A nanobody against an OmpW family protein from Microbulbifer

A histidine on a short helix is the most distinctive residue of this site on the target, an OmpW family protein from Microbulbifer. Around it lie a second short helix and loops bearing proline, leucine, alanine and glycine. The binder is a 114-residue nanobody, numbered sequentially along its chain rather than by an antibody scheme. All structures and outcomes described here are computed, and none comes from experiment.

Target sequence: MKTLSSAIALCAALCSASTFAAEAGSHLIKMGAGTVSYNSESTELSDNMGMGTALTPAGITAIADDHSVTLFSYDYFITDNWSVQFAAGTPPTVKQVATGTAAALGEVGESKALTPAVIGLYHFDLGSKLSAYVGAGVNYAKFMDVEIYESYEHAFGGESEGTVEDSVGGVVKIGANYALNESWSVDLAYSRYWVTSDIEVTTDTPQIGDVTRSISIDVDPDIYSLTVGYQF

Starting nanobody sequence: QVQLVESGGGLVQVGGSLRLSCVVSGSVSSIFVNGWYRQAPGKRREMVADISFNGNKYYAGSVKGRFTISRDNAKKTSYLQMNNVKPEDTGVYYCRLLGQYEYWGQGTQVTVSS

Structure prediction before any mutation:
Amino acid sequence: MKTLSSAIALCAALCSASTFAAEAGSHLIKMGAGTVSYNSESTELSDNMGMGTALTPAGITAIADDHSVTLFSYDYFITDNWSVQFAAGTPPTVKQVATGTAAALGEVGESKALTPAVIGLYHFDLGSKLSAYVGAGVNYAKFMDVEIYESYEHAFGGESEGTVEDSVGGVVKIGANYALNESWSVDLAYSRYWVTSDIEVTTDTPQIGDVTRSISIDVDPDIYSLTVGYQF
Amino acid sequence: QVQLVESGGGLVQVGGSLRLSCVVSGSVSSIFVNGWYRQAPGKRREMVADISFNGNKYYAGSVKGRFTISRDNAKKTSYLQMNNVKPEDTGVYYCRLLGQYEYWGQGTQVTVSS
Repeated sequence: MKTLSSAIALCAALCSASTFAAEAGSHLIKMGAGTVSYNSESTELSDNMGMGTALTPAGITAIADDHSVTLFSYDYFITDNWSVQFAAGTPPTVKQVATGTAAALGEVGESKALTPAVIGLYHFDLGSKLSAYVGAGVNYAKFMDVEIYESYEHAFGGESEGTVEDSVGGVVKIGANYALNESWSVDLAYSRYWVTSDIEVTTDTPQIGDVTRSISIDVDPDIYSLTVGYQF
Repeated sequence: QVQLVESGGGLVQVGGSLRLSCVVSGSVSSIFVNGWYRQAPGKRREMVADISFNGNKYYAGSVKGRFTISRDNAKKTSYLQMNNVKPEDTGVYYCRLLGQYEYWGQGTQVTVSS
């Protein structure tokens, strides 16, 4: 009881020291840039024609290429230590690169990806002007402006159109925030998204008609960001 | 161990015809595109024709209607039939295979004379 009382007192002191960075009811917006590094793993490309590998050879996989992104977020502080963050970026163009048995095709398509997220964050007040945070949430990925490249079309023998299904997945985020003054801050963060791209490509194939091929790519980006924040 | 050998190049008069052949030796597991490319002196190598593994054919705009790509899978050979040739068709013609790897031949010279 006495040693537990000392531990409780130490926790209380650390908790009370954590209150001076943000207040319940406050708002924080951030804007900046980040890098996106994909951890791609895919299924093999397959078709719906029931002809085995006659129209779609075995071993065709794909990855997504890394890129940069413009980011913004909004936090509402429910308590002095808990916030809810809405995070999004400008929709980057994400290129798909063939791998496996079709690796020499190179870039085979692209889409724009918009991946808004809602994240619950817990903030640790580290003293002075510095805080750190950790959290988890969900993302919703919408893919648009899907384009299939000539490399794919020349390989599979017809004009091709693609679609990508929406994705819902998890997000984890950690970061640090440095207050420049009462309103402005600089933020450095890492996040991991879980995103699956379920892609269908339909090729208008002479003498056969439409051949639809499917591939599922877990793209699972790591995002490293640097942002400037404004609190109000 | 995969080799691509072009043949059939040479001198041809404007408006004439040539047939180029590309024989594949060795074992290639998956081929998605058989192609012919050309390179004129001082210029970039450019696509002339592609044939997909399902037999569909694609041509550069400058050769469309004059050149025909084909292949004989039993002989492991692709062909480029060049008709009504023009001076701008002069160059080294390369065959290409795309699959897991990109394979190129050594090239065959085509010279169009007036």

In the starting model, the binder's CDR2 lies along the target stretch from Glu153 to Gly158, which includes that histidine, His154. CDR1 places Phe32 against target Pro57, Ile60, Ala102 and Phe156. CDR3 hydrogen bonds to the target backbone at Thr101, Ala103 and Ala104, and its Leu98 rests on target Ala104 and Leu105. Each variant is built on the running best, initially this design, and all swaps are in the binder.

The first variant swaps tyrosine 58 to leucine in CDR2 and is predicted to underperform the running best by a wide margin. Tyr58 lies against target Glu153, His154 and Gly157 and hydrogen bonds to the backbone of Glu153 and Gly158. Leucine retains only the packing on His154, probably because it is shorter and lacks both ring and hydroxyl.

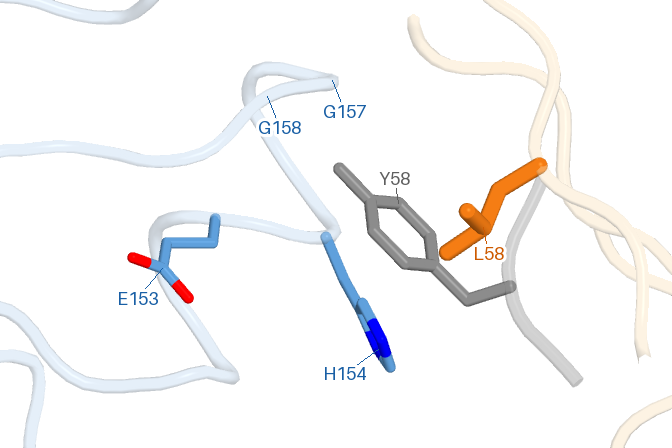
Tyrosine 58 to leucine beside target Glu153, His154, Gly157 and Gly158, with the old side chain gray, the new one orange and target residues blue. Here and below, any dashes link polar atoms that lie close in one sampled model; some don't hold up in repeat predictions, and the text doesn't count them.

Swapping aspartate 50 to asparagine in CDR2, together with tyrosine 58 to leucine, is expected to weaken binding greatly. Binder Asp50 hydrogen bonds to target His154, whereas the neutral asparagine only grazes it, and Leu58 again keeps just its His154 contact. A carboxylate may suit the histidine better than an amide, but the leucine swap is costly alone, so the share due to asparagine is unknown.

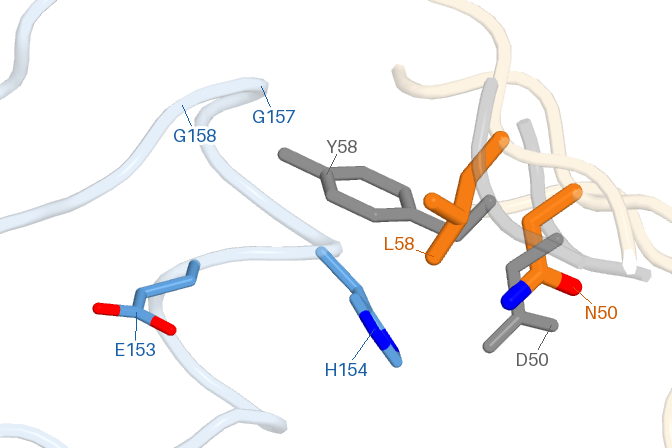
Aspartate 50 to asparagine and tyrosine 58 to leucine, with target Glu153, His154, Gly157 and Gly158.

For serine 52 to glycine in CDR2, the model gives improved binding. Serine packs against target Ala155, while glycine only brushes His154 and Ala155. Elsewhere, binder Phe32 gains contact with target Thr101 and binder Asn56 hydrogen bonds to the His154 backbone, although Asn56 leaves target Pro206 and Tyr58 stops packing on Gly157. Removing the side chain plausibly lets the loop settle better against the helix. Gly52 is carried forward in the new running best.

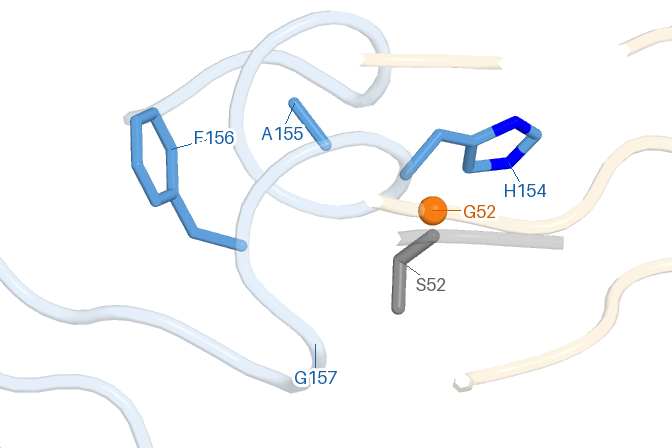
Serine 52 to glycine, with target His154, Ala155, Phe156 and Gly157.

A variant with valine 33 to asparagine in CDR1 falls far below the running best in the prediction. Valine sits against the methyl group of target Ala155, and with asparagine the binder cannot be placed reliably. A polar amide is probably a poor partner for this small nonpolar spot.

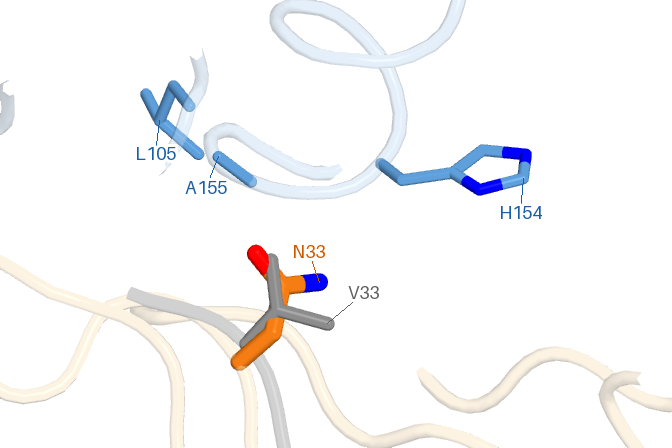
Valine 33 to asparagine, with target Leu105, His154 and Ala155.

Aspartate 50 to isoleucine is expected to make binding much weaker. Isoleucine cannot supply the hydrogen bond to target His154, and no dependable complex emerges. The missing bond may contribute, as may the branched shape of the side chain.

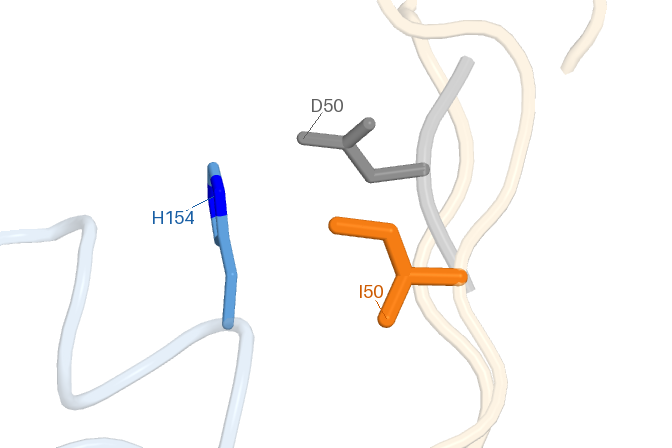
Aspartate 50 to isoleucine beside target His154.

With phenylalanine 32 to alanine in CDR1 and glycine 99 to glutamine in CDR3, modelled binding is severely impaired. The position of the binder becomes uncertain. Alanine is too small to span the patch that Phe32 covers, from target Pro57 and Ile60 to Thr101, Ala102 and Phe156. Gly99 bonds backbone to backbone with target Ala103 and Ala104, a close approach that a side chain might obstruct. Either swap could be responsible.

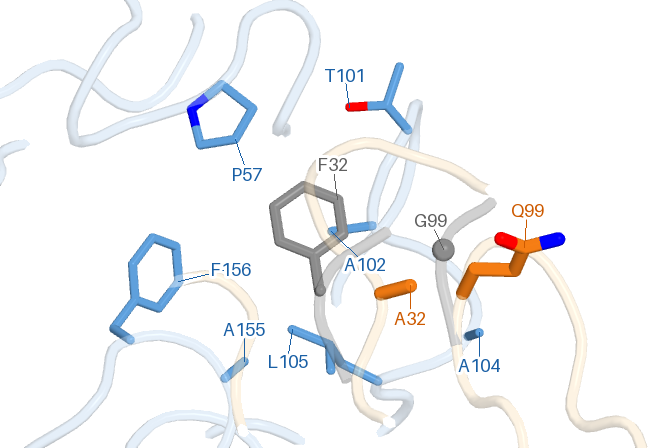
Phenylalanine 32 to alanine and glycine 99 to glutamine, with target Pro57, Thr101, Ala102, Ala104, Leu105, Ala155 and Phe156.

The pairing of serine 30 to glycine in CDR1 with tyrosine 101 to glycine in CDR3 is predicted to trail the running best by far. Both positions are marginal to the interface: position 30 shifts from skimming target Pro57 to skimming Thr101, and position 101 hardly reaches Ala104 in either form. Yet binder Phe32 loses target Phe156, and the hydrogen bonds from binder Asn56 to His154 and binder Gln100 to Ala104 disappear, while Asn56 regains Pro206. The direct contacts do not explain the outcome, though added glycines may loosen the loops.

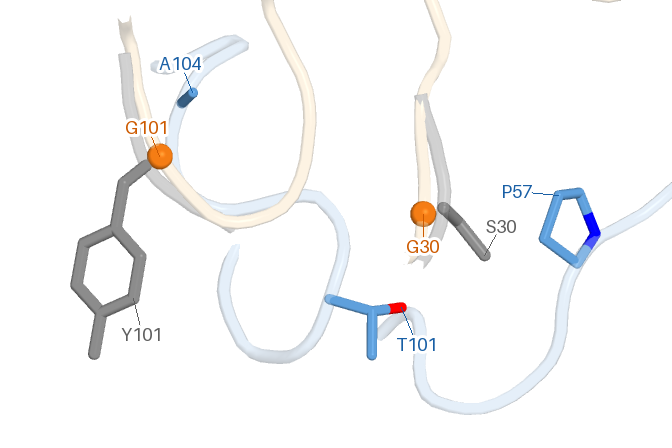
Serine 30 to glycine and tyrosine 101 to glycine, with target Pro57, Thr101 and Ala104.

Glycine 52 to threonine with lysine 57 to threonine, both in CDR2, is expected to weaken binding sharply. Position 57 has no lasting target contact before or after. Thr52 packs on target His154, and binder Phe53, Tyr58 and Gln100 pick up contacts with target Phe156, His154 and Gly100, respectively. However, Ala155 loses its packing with binder Val33 and its backbone bond with Phe53, and Phe32 leaves target Thr101. A side chain at 52 may push the binder off Ala155, though the second swap could also matter.

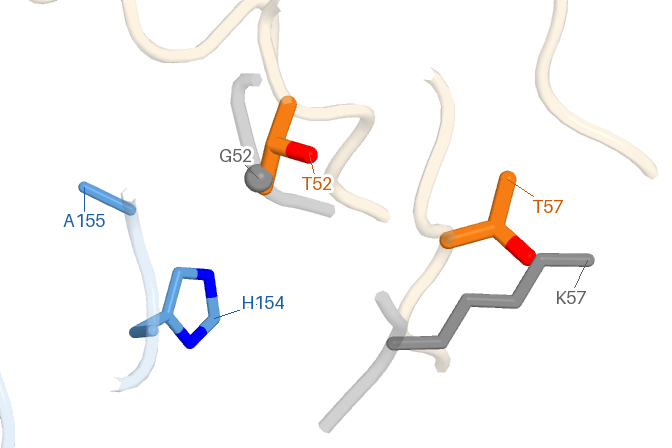
Glycine 52 to threonine and lysine 57 to threonine, with target His154 and Ala155.

For aspartate 50 to glutamate with glycine 52 to proline, the model gives heavily impaired binding. It finds no trustworthy arrangement of the two proteins. Glutamate keeps the charge but may be too long for the bond to target His154, and proline adds bulk and backbone rigidity beside Ala155. Their effects cannot be separated.

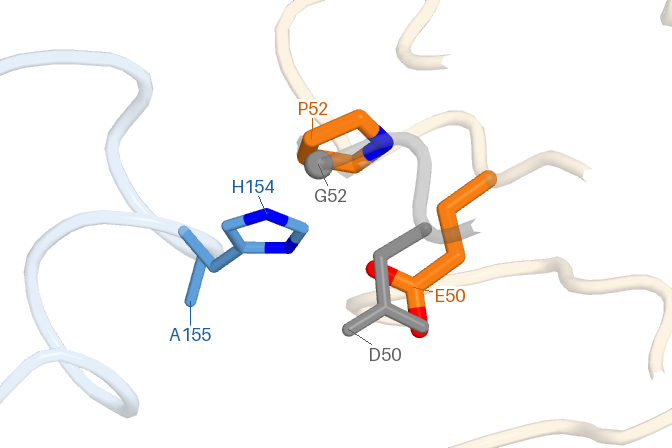
Aspartate 50 to glutamate and glycine 52 to proline, with target His154 and Ala155.

The variant carrying tyrosine 58 to serine ranks far behind the running best in the computation. Tyrosine here packs on target Glu153 and His154 and bonds to the Glu153 backbone, whereas serine scarcely reaches His154. Together with the leucine result, this suggests that neither a short hydroxyl nor aliphatic bulk replaces the long aromatic side chain.

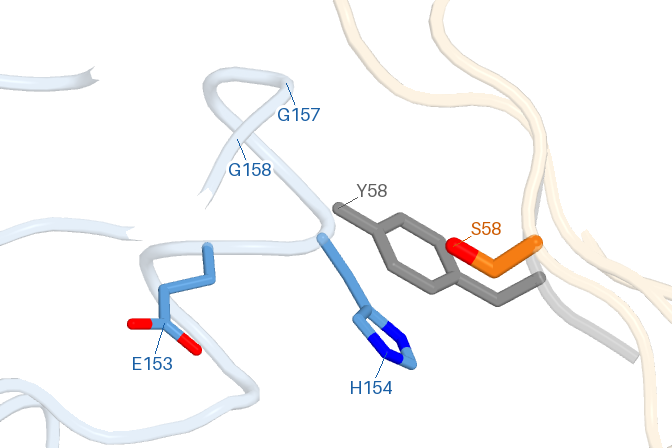
Tyrosine 58 to serine, with target Glu153, His154, Gly157 and Gly158.

Glycine 99 to tyrosine with glutamine 100 to valine, both in CDR3, is expected to reduce binding greatly. The original pair bonds to the target backbone at Thr101, Ala103 and Ala104, with Gln100 also packing on Thr101, and the variant has no reliable placement. A large ring followed by a branched residue may disrupt this pairing of backbones, but neither swap is tested alone.

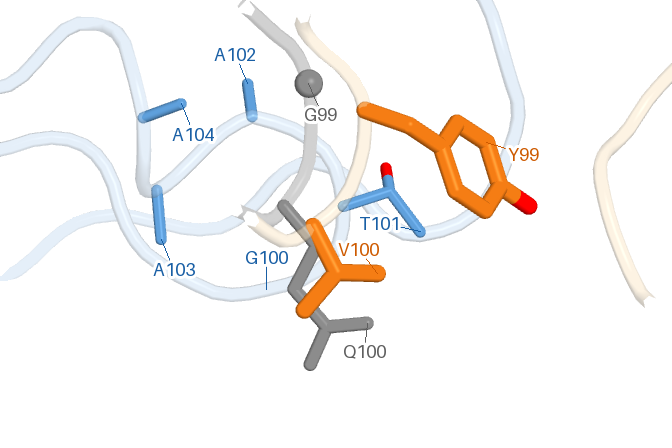
Glycine 99 to tyrosine and glutamine 100 to valine, with target Gly100, Thr101, Ala102, Ala103 and Ala104.

With phenylalanine 32 to leucine and aspartate 50 to phenylalanine, modelled binding is impaired, though less drastically. Leu32 keeps target Pro57 and Ala102 and adds Leu105, but gives up Ile60, Thr101 and Phe156. Phe50 packs on target His154 in place of the hydrogen bond. Binder Phe53 gains target Thr56, while Tyr58 and Leu98 lose their packing on target Glu153 and Leu105, respectively. The complex thus persists without the Asp50 bond, perhaps because ring contact with the histidine partly compensates.

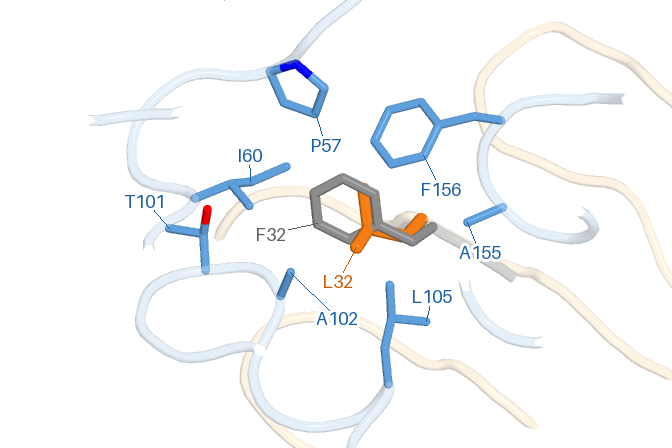
Phenylalanine 32 to leucine, with target Pro57, Ile60, Thr101, Ala102, Leu105, Ala155 and Phe156.

A variant combining phenylalanine 32 to histidine with phenylalanine 53 to aspartate in CDR2 is predicted to do far worse than the running best. No convincing complex forms. Phe53 rests on target Leu55 and Pro57 and bonds through its backbone to Ala155, while Phe32 covers the adjoining patch. A more polar ring and a charged group probably suit this largely nonpolar surface poorly, although their separate costs are unknown.

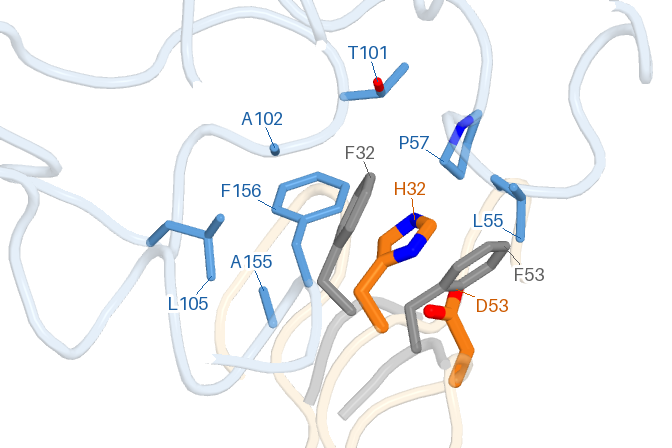
Phenylalanine 32 to histidine and phenylalanine 53 to aspartate, laid onto the earlier design's pose, with target Leu55, Pro57, Thr101, Ala102, Leu105, Ala155 and Phe156.

Phenylalanine 53 to lysine with tyrosine 58 to phenylalanine is expected to weaken binding substantially. The model cannot position the binder with any certainty. Lysine would bring a charge to target Leu55 and Pro57, and Phe58 lacks the hydroxyl available to bond with Glu153. Because the swaps come together, the variant does not establish whether that hydroxyl is needed.

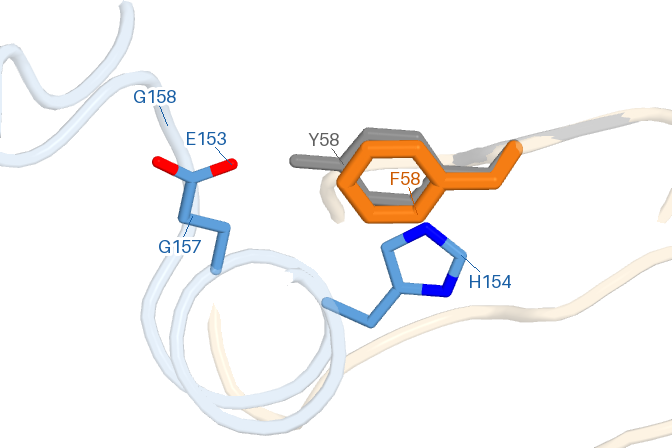
Tyrosine 58 to phenylalanine, laid onto the earlier design's pose, with target Glu153, His154, Gly157 and Gly158.

For phenylalanine 32 to tyrosine with asparagine 54 to methionine in CDR2, the model gives improved binding. Tyr32 keeps the ring contacts with target Pro57, Ile60, Ala102 and Phe156 and now hydrogen bonds to Thr101. Met54 trades the asparagine's bond to the Phe156 backbone for packing on target Leu55, Phe156 and Gly157. Both appear to suit a nonpolar patch with a polar edge, and neither can be credited alone. Both are carried forward.

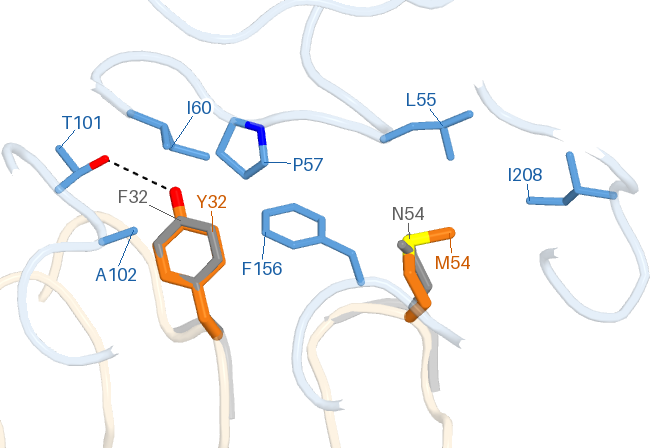
Phenylalanine 32 to tyrosine and asparagine 54 to methionine, with target Leu55, Pro57, Ile60, Thr101, Ala102, Phe156 and Ile208.

This variant is the best overall, differing from the start by Tyr32, Gly52 and Met54. It is predicted to bind far better than the starting design, with a confidently modelled interface.

Final nanobody sequence: QVQLVESGGGLVQVGGSLRLSCVVSGSVSSIYVNGWYRQAPGKRREMVADIGFMGNKYYAGSVKGRFTISRDNAKKTSYLQMNNVKPEDTGVYYCRLLGQYEYWGQGTQVTVSS

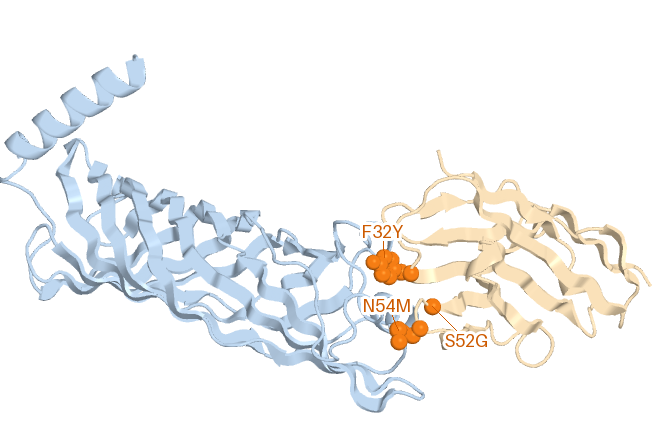
The whole final complex, with the target pale blue, the binder pale orange and the side chains that differ from the start as orange spheres.

Against this target, the predictions favor nonpolar coverage of Leu55, Pro57, Ile60 and Phe156, supplied by aromatic rings at binder positions 32 and 53 and methionine at 54, with the Tyr32 hydroxyl reaching target Thr101. Along the histidine's helix they favor valine at 33 against Ala155, glycine at 52, and tyrosine at 58, which in the final model only packs on His154 while binder Asn56 bonds to the Glu153 and His154 backbone. Aspartate remains preferred at 50, although its bond to His154 is not among the final contacts. In CDR3, they favor retaining Leu98 against target Ala104 and Leu105, and Gly99 and Gln100 for backbone pairing.

The clearest things to avoid, judging from single swaps, are leucine or serine at 58, asparagine at 33 and isoleucine at 50. Paired swaps argue more tentatively against a smaller residue at 32, charge at 53, bulk at 52 or 99, and glycines at 30 and 101.